Recognition of an archaeal Toprim domain by a helical minibinder

The target was a Toprim domain-containing protein from a Candidatus Woesearchaeota archaeon: MHHQDYELLLSFLEKIKEEKTLIIVEGKKDKRALELRGIDINQIVLLGKPLFLVVEEIVQKIDEEHLPKRVVLLTDLDVEGRKLYSTLCQDLNTHGIQINNELRNFLSKNTKLKQIEGLTSYLSTLQH

The starting binder had 63 residues: NLFEEFYYFIEQLSDEELEELEDILLDMIEMLVNQGNDEMANIILIMFFMTSRLRRRRRRARQ

Modelled complex:
């Protein structure tokens, strides 16, 4: 069991809940997953609209609710050749809002192992 | 590392299988939360996001 990986995710989620930090996600399934894990729906911002509207929503929520000028990015906006990430960062930085990439970077870590049987056995234990 | 093994597993799946897996993982999160098993719910949450990110990267690479 990879106890450190679980504890890191838990600490990110608890920090988001305690600080009431806004978290940006790409889709409704992402929003649902975070809601199931206890993130307040008012802290979740969907990217399913033009980027300037996303930025406007973030700025308004921070101002109206006196939230930290920091957002957590959980999206994969930095697909090669796309400018969405840089545009989002520039627009938010103009309003003094910083992007926290720690959770996204944690989720993006990827090292290959060749023991599929261990994974299958692990998943089967969830049926009990 | 469990997540490394999971990533290897999902790389072999089709886009349709990835979408189905996302739905299965969401159902598992809800089940585990209802059972009060927060540790496993968070592990499955990681697996959900890994699956979702892979599916989106494949879709964008085919544009």
């Amino acid at each position: 069991m990879h106890h450190q990986d679980y504890e890191l995710l838990l600490s990110f989620l608890e920090k988001i809940k305690e600080e009431k930090t806004l978290i940006i996600v790409e889709g409704k399934k992402d929003k649902r997953a975070l809601e199931l894990r206890g993130i307040d729906i008012n802290q979740i911002v969907l990217l399913g609209k033009p980027l300037f509207l996303v930025v406007e929503e973030i700025v308004q929520k921070i101002d109206e609710e006196h939230l930290p000028k920091r957002v957590v990015l959980l999206t994969d906006l930095d697909v090669e050749g796309r400018k969405l990430y840089s545009t989002l960062c520039q627009d938010l930085n103009t309003h003094g809002i910083q992007i926290n990439n720690e959770l996204r970077n944690f989720l993006s870590k990827n090292t290959k192992l060749k023991q599929i049987e261990g994974l299958t056995s692990y998943l089967s234990t969830l049926q009990h | 590392n469990l997540f490394e093994e999971f990533y290897y597993f999902i790389e072999q799946l089709s886009d349709e299988e990835l979408e189905e897996l996302e739905d299965i993982l969401l159902d598992m999160i809800e089940m585990l939360v209802n059972q009060g098993n927060d540790e496993m719910a968070n592990i499955i949450l990681i697996m959900f996001f890994m699956t979702s990110r892979l599916r989106r990267r494949r879709r964008r690479a085919r544009q």

The site on the target combined a largely nonpolar surface, including Tyr6, Leu9, Ala33, Leu34 and Leu107, with basic Lys29, Arg32 and Arg37 and acidic Glu26, Asp30, Asp76 and Asp78. The binder met it with three helices, chiefly the second and third. All structures and binding outcomes here were computed, not measured. Each trial altered the baseline, the best design up to that point.

Variant E5R/E39Y/R57N, the first trial, was predicted to preserve affinity. In the binder's first helix, position 5 moved from target Leu113 to Ile116. In the third, Tyr39 still lay against target Tyr6, adding a backbone hydrogen bond, while Asn57 gave up a salt bridge to target Asp76. Gains and losses may have cancelled, and the baseline stayed.

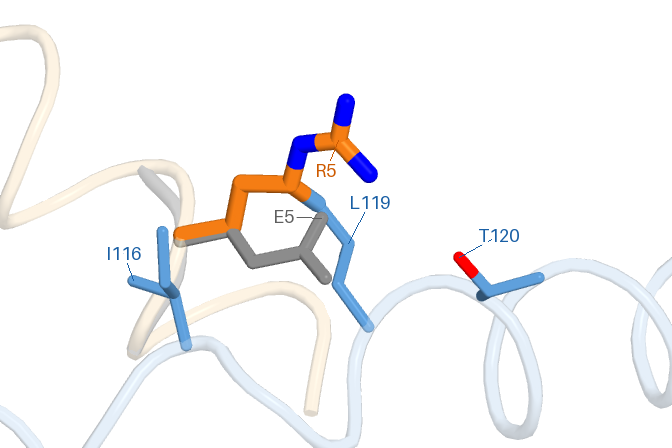
E5R near target Ile116, Leu119 and Thr120, with the old binder laid onto the new pose, the old side chain gray, the new one orange and target residues blue. Here and below, any dashes link polar atoms that lie close in one sampled model; some don't hold up in repeat predictions, and the text doesn't count them.

Taken together, E39M and L45F appeared to favor binding in the prediction. Met39 kept the contact with target Tyr6. In the third helix, Leu45 had touched target Ala33 and Arg37; in a shifted pose, Phe45 also reached Leu34 and Leu107. The larger ring plausibly filled this nonpolar patch better, although neither replacement was tested alone. Both entered the baseline.

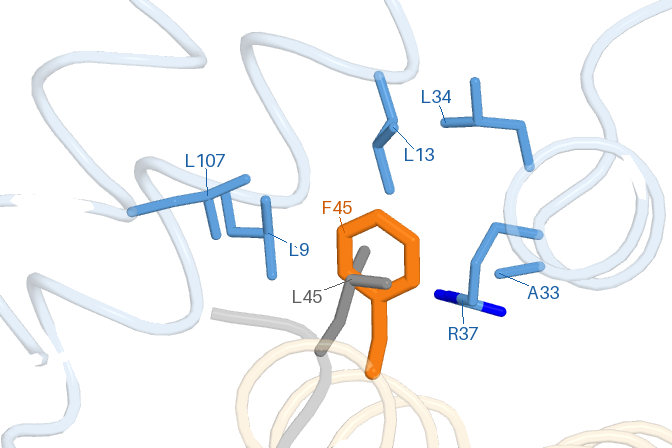
L45F among target Ala33, Leu34, Arg37 and Leu107.

In the M39E/I46V variant, predicted recognition of the target was poorer. Glu39 still rested on target Tyr6, with a backbone hydrogen bond, but put a charge beside the ring. The shorter Val46 kept target Leu9 and exchanged Met1 for Leu107. The contacts singled out neither replacement, and both were dropped.

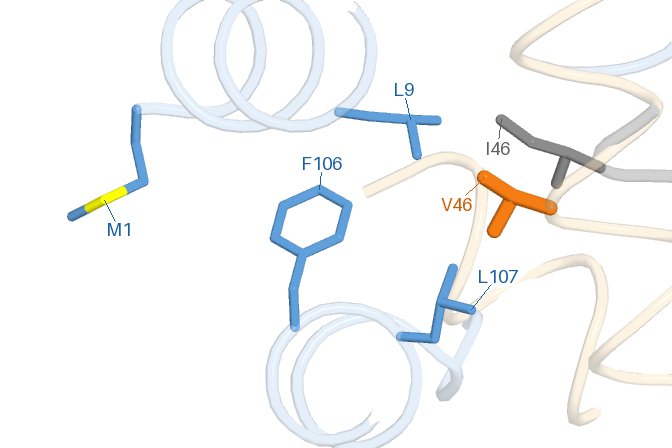
I46V near target Met1, Leu9, Phe106 and Leu107.

The next trial evaluated Y7E, M39E and N42L, giving a predicted looser binder than the baseline. Glu7 only grazed target Thr111, and Glu39 stayed on Tyr6. Leu42 traded asparagine's hydrogen bond to target Arg37 for packing across Tyr6, Leu9, Leu10 and Arg37, while binder Asp38 lost its salt bridge to Arg37. That loss or the new charges may have outweighed the added packing.

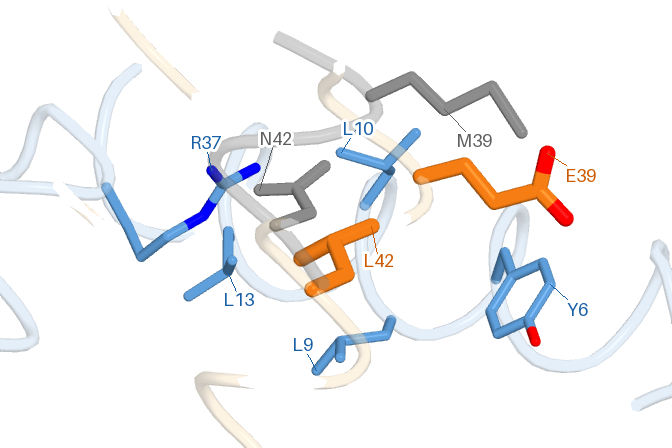
N42L and M39E beside target Tyr6, Leu9, Leu10 and Arg37.

The V33F/N42M/M50Q variant was expected to bind far less strongly. Binder Val33 had skimmed target Leu36 and Arg37, Asn42 had contacted Leu9 and Arg37, and Met50 had rested on Thr111. The variant could not be placed reliably, so crowding by phenylalanine was only a conjecture.

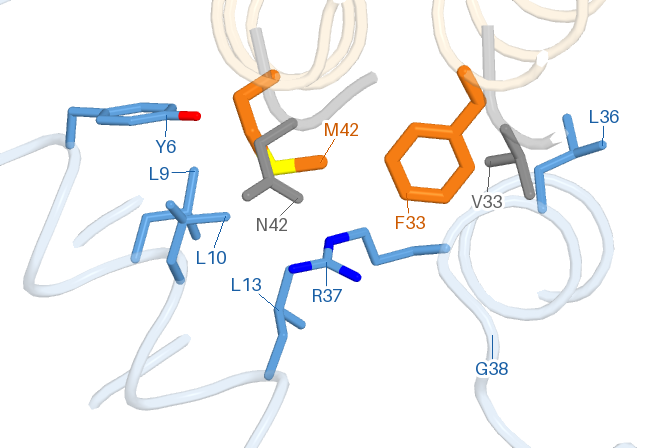
N42M and V33F near target Tyr6, Leu9, Leu36 and Arg37.

Variant D38S/F49I was classed as lowering predicted affinity. Ser38 reduced the salt bridge with target Arg37 to a hydrogen bond. Ile49 kept target Leu107 but lacked phenylalanine's reach to Leu74, and binder Phe45 lost Leu107. Weaker charge pairing and thinner packing could both have contributed.

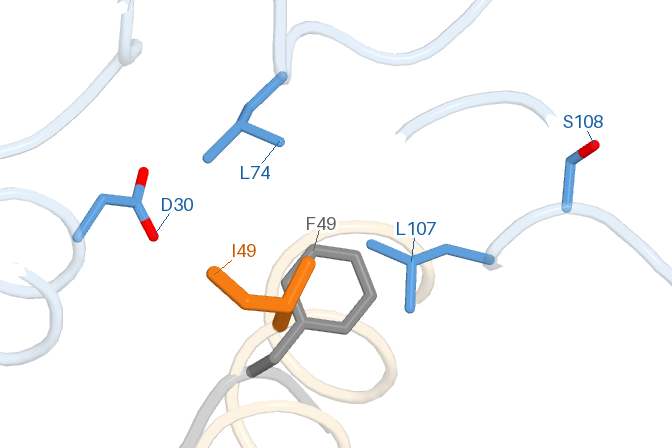
F49I near target Leu74 and Leu107.

As a set, Y7F, F48H and R57G appeared strongly to disfavor modelled binding. Position 7 had no lasting contact before or after, and Gly57 lost arginine's slight touch on target Asp76 and Asp78. Phe48 had covered target Lys29, Asp30 and Ala33; His48 packed on Lys29 and Ala33 and hydrogen-bonded to Asp30 and the Lys29 backbone. These bonds may not have repaid the loss of a nonpolar ring, and glycine may have loosened the helix.

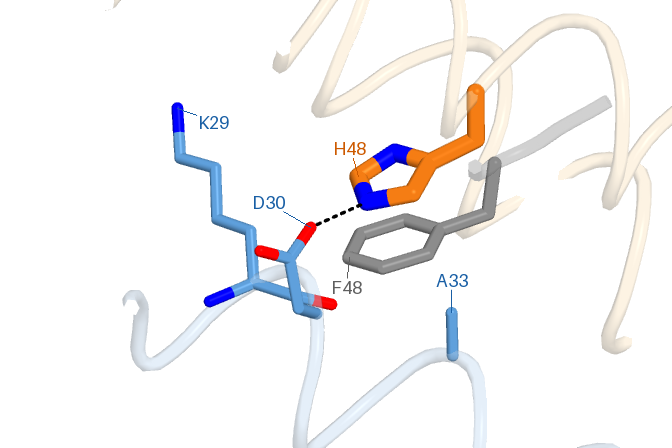
F48H against target Lys29, Asp30 and Ala33.

In the E4R/L26F/A41I variant, computed recognition was much poorer. Binder Leu26, in the second helix, had fitted against target Lys29, Arg32 and Ala33, while Glu4 had brushed Lys112 and Leu113, and Ala41 had brushed Arg37. No dependable arrangement emerged, leaving added bulk and charge reversal as unconfirmed explanations.

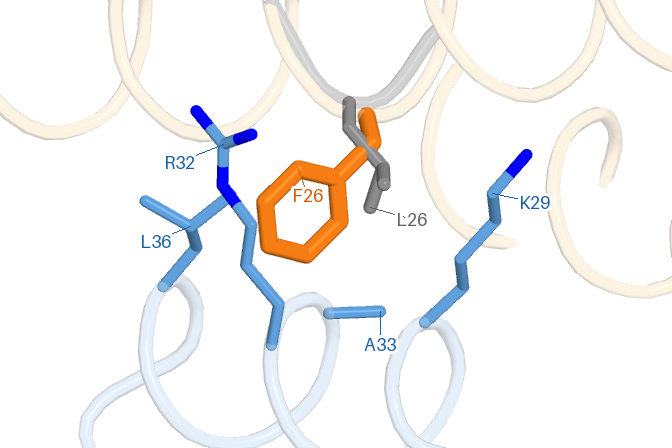
L26F near target Lys29, Arg32, Ala33 and Leu36, with the variant laid onto the earlier design's pose.

With N1F and E5W, the binder was predicted to be about as tight as the baseline. Asn1 had only grazed target Gln115, and Glu5 had no stable partner. The pose shifted and binder Met39 reached target His3, but neither new ring found a lasting contact, which probably explained the indifference. The baseline was retained.

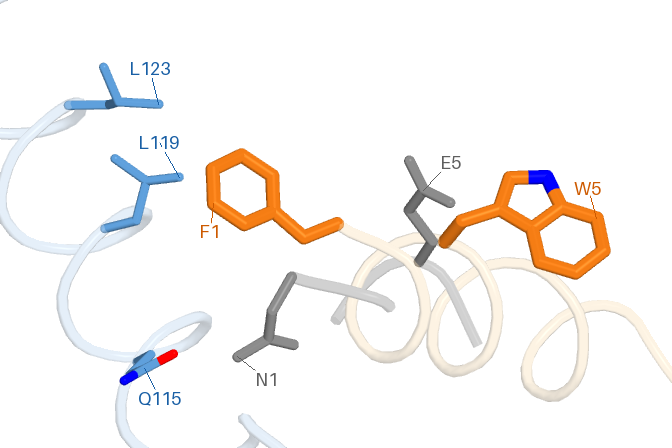
N1F and E5W near target Gln115, Leu119 and Leu123.

The D27E/D38V/S52R variant was expected to bind much less strongly. Position 27 remained unengaged, and Val38 exchanged the salt bridge to target Arg37 for contact with Leu10. Ser52 had hydrogen-bonded to target Asp30; Arg52 formed a salt bridge there but also lay against Lys29. The shifted pose brought binder Arg55 near that lysine too, suggesting repulsion, and parted Phe45 from target Leu107.

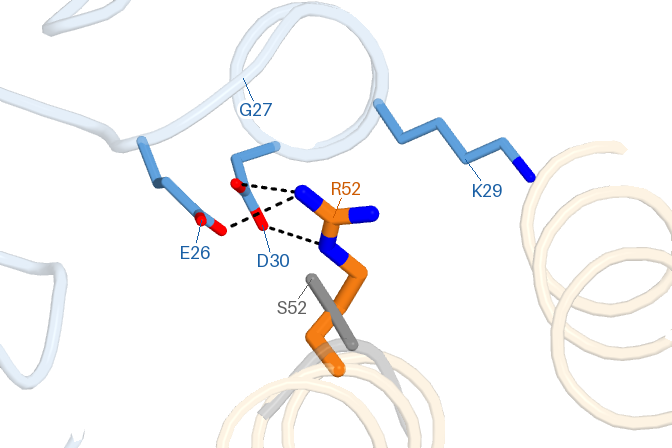
S52R near target Glu26, Lys29 and Asp30.

Variant N1F/E5Y/I29L was labelled affinity-lowering by the prediction. Neither ring engaged the target. Binder Leu29 added target Ala33 to isoleucine's contact with Leu36, but the pose moved, breaking the bridge from binder Asp38 to target Arg37 and drawing binder Arg55 toward target Lys29. Since similar rings had been tolerated, suspicion fell on I29L, though it was not isolated.

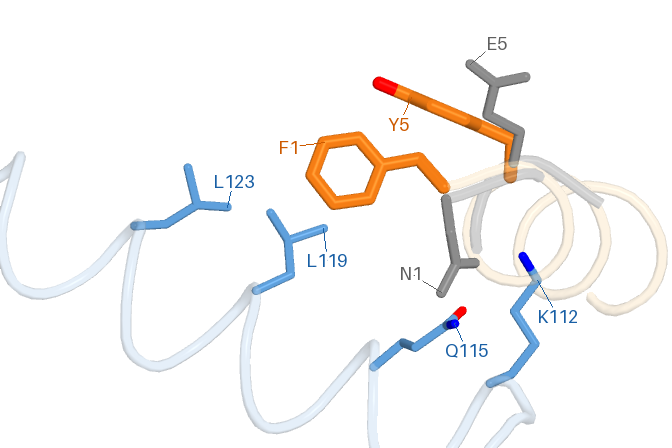
N1F and E5Y near target Lys112, Gln115, Leu119 and Leu123.

In combination, E30Q, M50L and R60Q appeared to disfavor predicted binding greatly. Leu50 kept methionine's contact with target Thr111. Gln30 made a hydrogen bond to target Arg32 in place of a salt bridge, and Gln60 lost arginine's bridges to Glu26 and Asp78. Neutralizing both positions probably removed useful anchors; in the shifted pose, packing on target Leu9 and Leu107 also thinned.

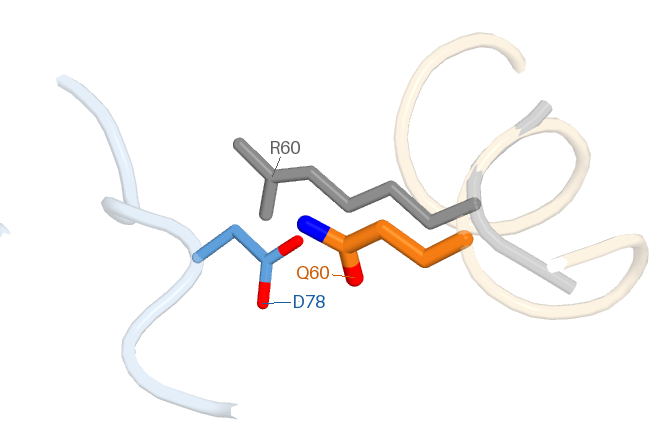
R60Q near target Asp78, with the old binder laid onto the new pose.

In the E5S/D38F/R60H variant, modelled recognition was far poorer. Position 5 stayed unengaged, Phe38 merely brushed target Arg37, and His60 lost the bridges to Glu26 and Asp78. Contacts from binder Asn42, Phe45 and Met50 to target Leu9, Leu107 and Thr111, respectively, also disappeared. Lost charge pairing was again a likely cause.

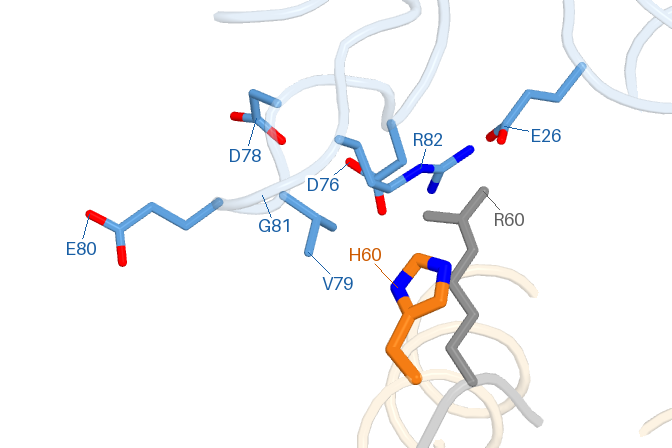
R60H near target Glu26, Asp76, Asp78 and Glu80.

Evaluating A41S, N42L and R53G gave a predicted tighter binder than the baseline. Leu42 again spread over target Tyr6, Leu9, Leu10 and Arg37. This time binder Asp38 kept its salt bridge, and Ser41, where alanine had made only slight contact, supplied a hydrogen bond to target Arg37 like the one Asn42 surrendered. These gains apparently outweighed losing the bridge from binder Arg53 to target Asp76 and, as the pose shifted, Phe45's contact with Leu107. All three were carried forward.

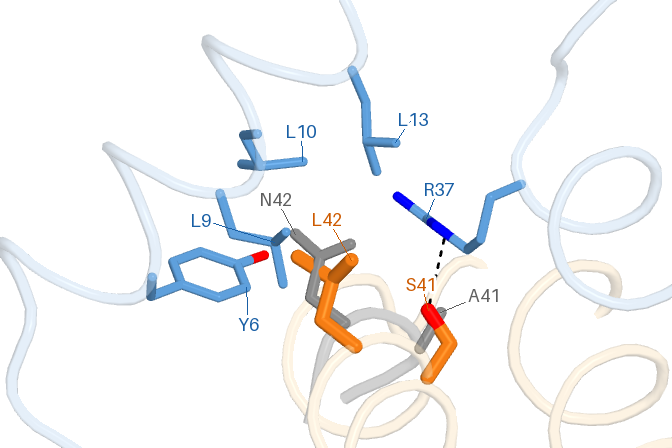
N42L and A41S beside target Tyr6, Leu9, Leu10 and Arg37.

The M39E/S41A/R59A variant was expected to bind less strongly. Glu39 made the same contacts with target Tyr6 as methionine, and position 59 had no lasting partner either way. Ala41 lost the hydrogen bond to target Arg37, and a shift cost binder Arg60 its bridge to Asp76. This supported a role for Ser41, although every variant restoring Glu39 had fared worse.

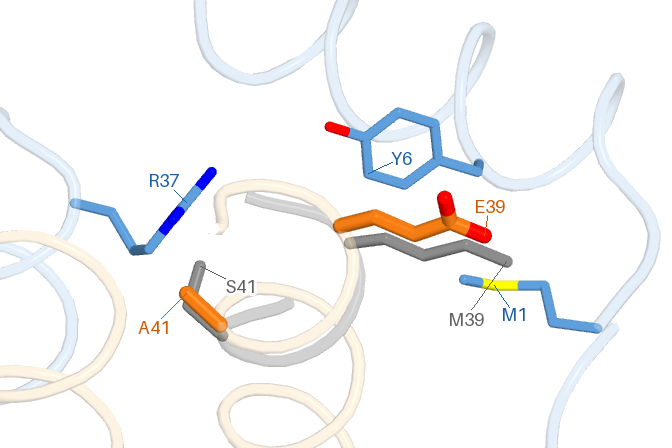
M39E and S41A near target Met1, Tyr6 and Arg37.

Variant D38E/I46V/G53T was predicted to enhance affinity. Glu38 preserved the salt bridge to target Arg37. Val46 left target Met1 and Leu9 for Leu107, and Thr53 packed against Asp76 and Leu113, where glycine had scarcely reached Asp76. Binder Glu4, Tyr7 and Arg57 gained packing on target Lys112, Leu113 and Asp76, respectively. The broader contact plausibly helped, but valine had also appeared in a poorer variant, so its own contribution was unclear. All three were kept.

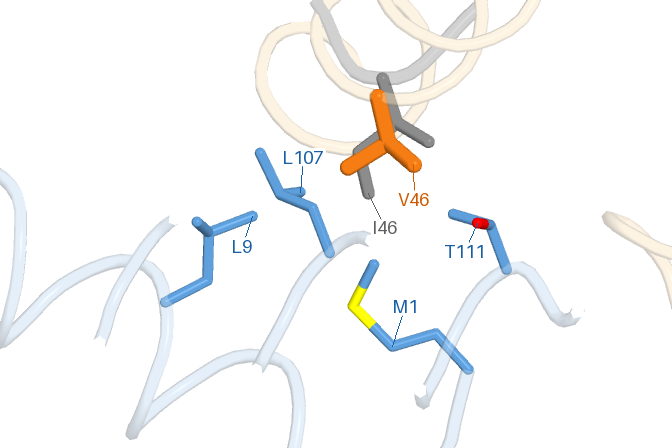
I46V near target Met1, Leu9, Leu107 and Thr111.

The best design carried D38E, E39M, A41S, N42L, L45F, I46V and R53T, all in the third helix, and ranked far above the start, with a confidently predicted interface: NLFEEFYYFIEQLSDEELEELEDILLDMIEMLVNQGNEMMSLIIFVMFFMTSTLRRRRRRARQ

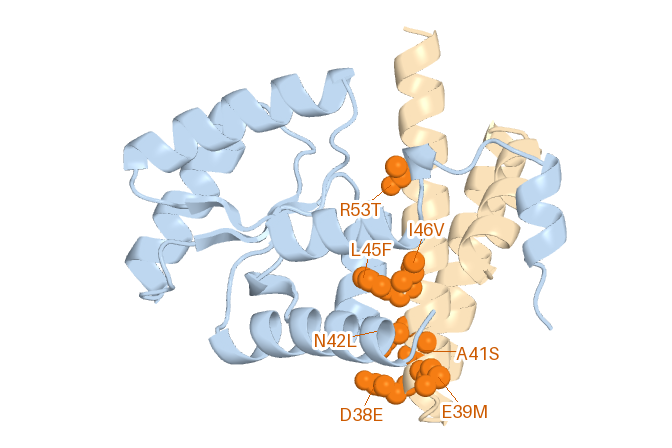
The final complex, with the target pale blue, the binder pale orange and side chains that differ from the start as orange spheres.

Overall, the predictions favored a nonpolar face on the binder's third helix: Met39 and Leu42 by target Tyr6, Phe45 on Ala33 and Leu34, Val46 on Leu107, Phe48 over Lys29 and Ala33, and Phe49 on Leu74, supported by Leu26 and Ile29 from the second helix. Around it they favored matched polar partners: an acid at binder position 38 and serine at 41 for target Arg37, Glu30 for Arg32, Ser52 for Asp30, and Arg56 and Arg60 for the acidic patch around Glu26. Position 53 did not need arginine, and threonine suited it. Although replacements were always tested in groups, the predictions argued against removing the charges at binder positions 30, 38 or 60, restoring glutamate at 39, or crowding positive charge near target Lys29, and showed no benefit from aromatic rings at binder positions 1 and 5.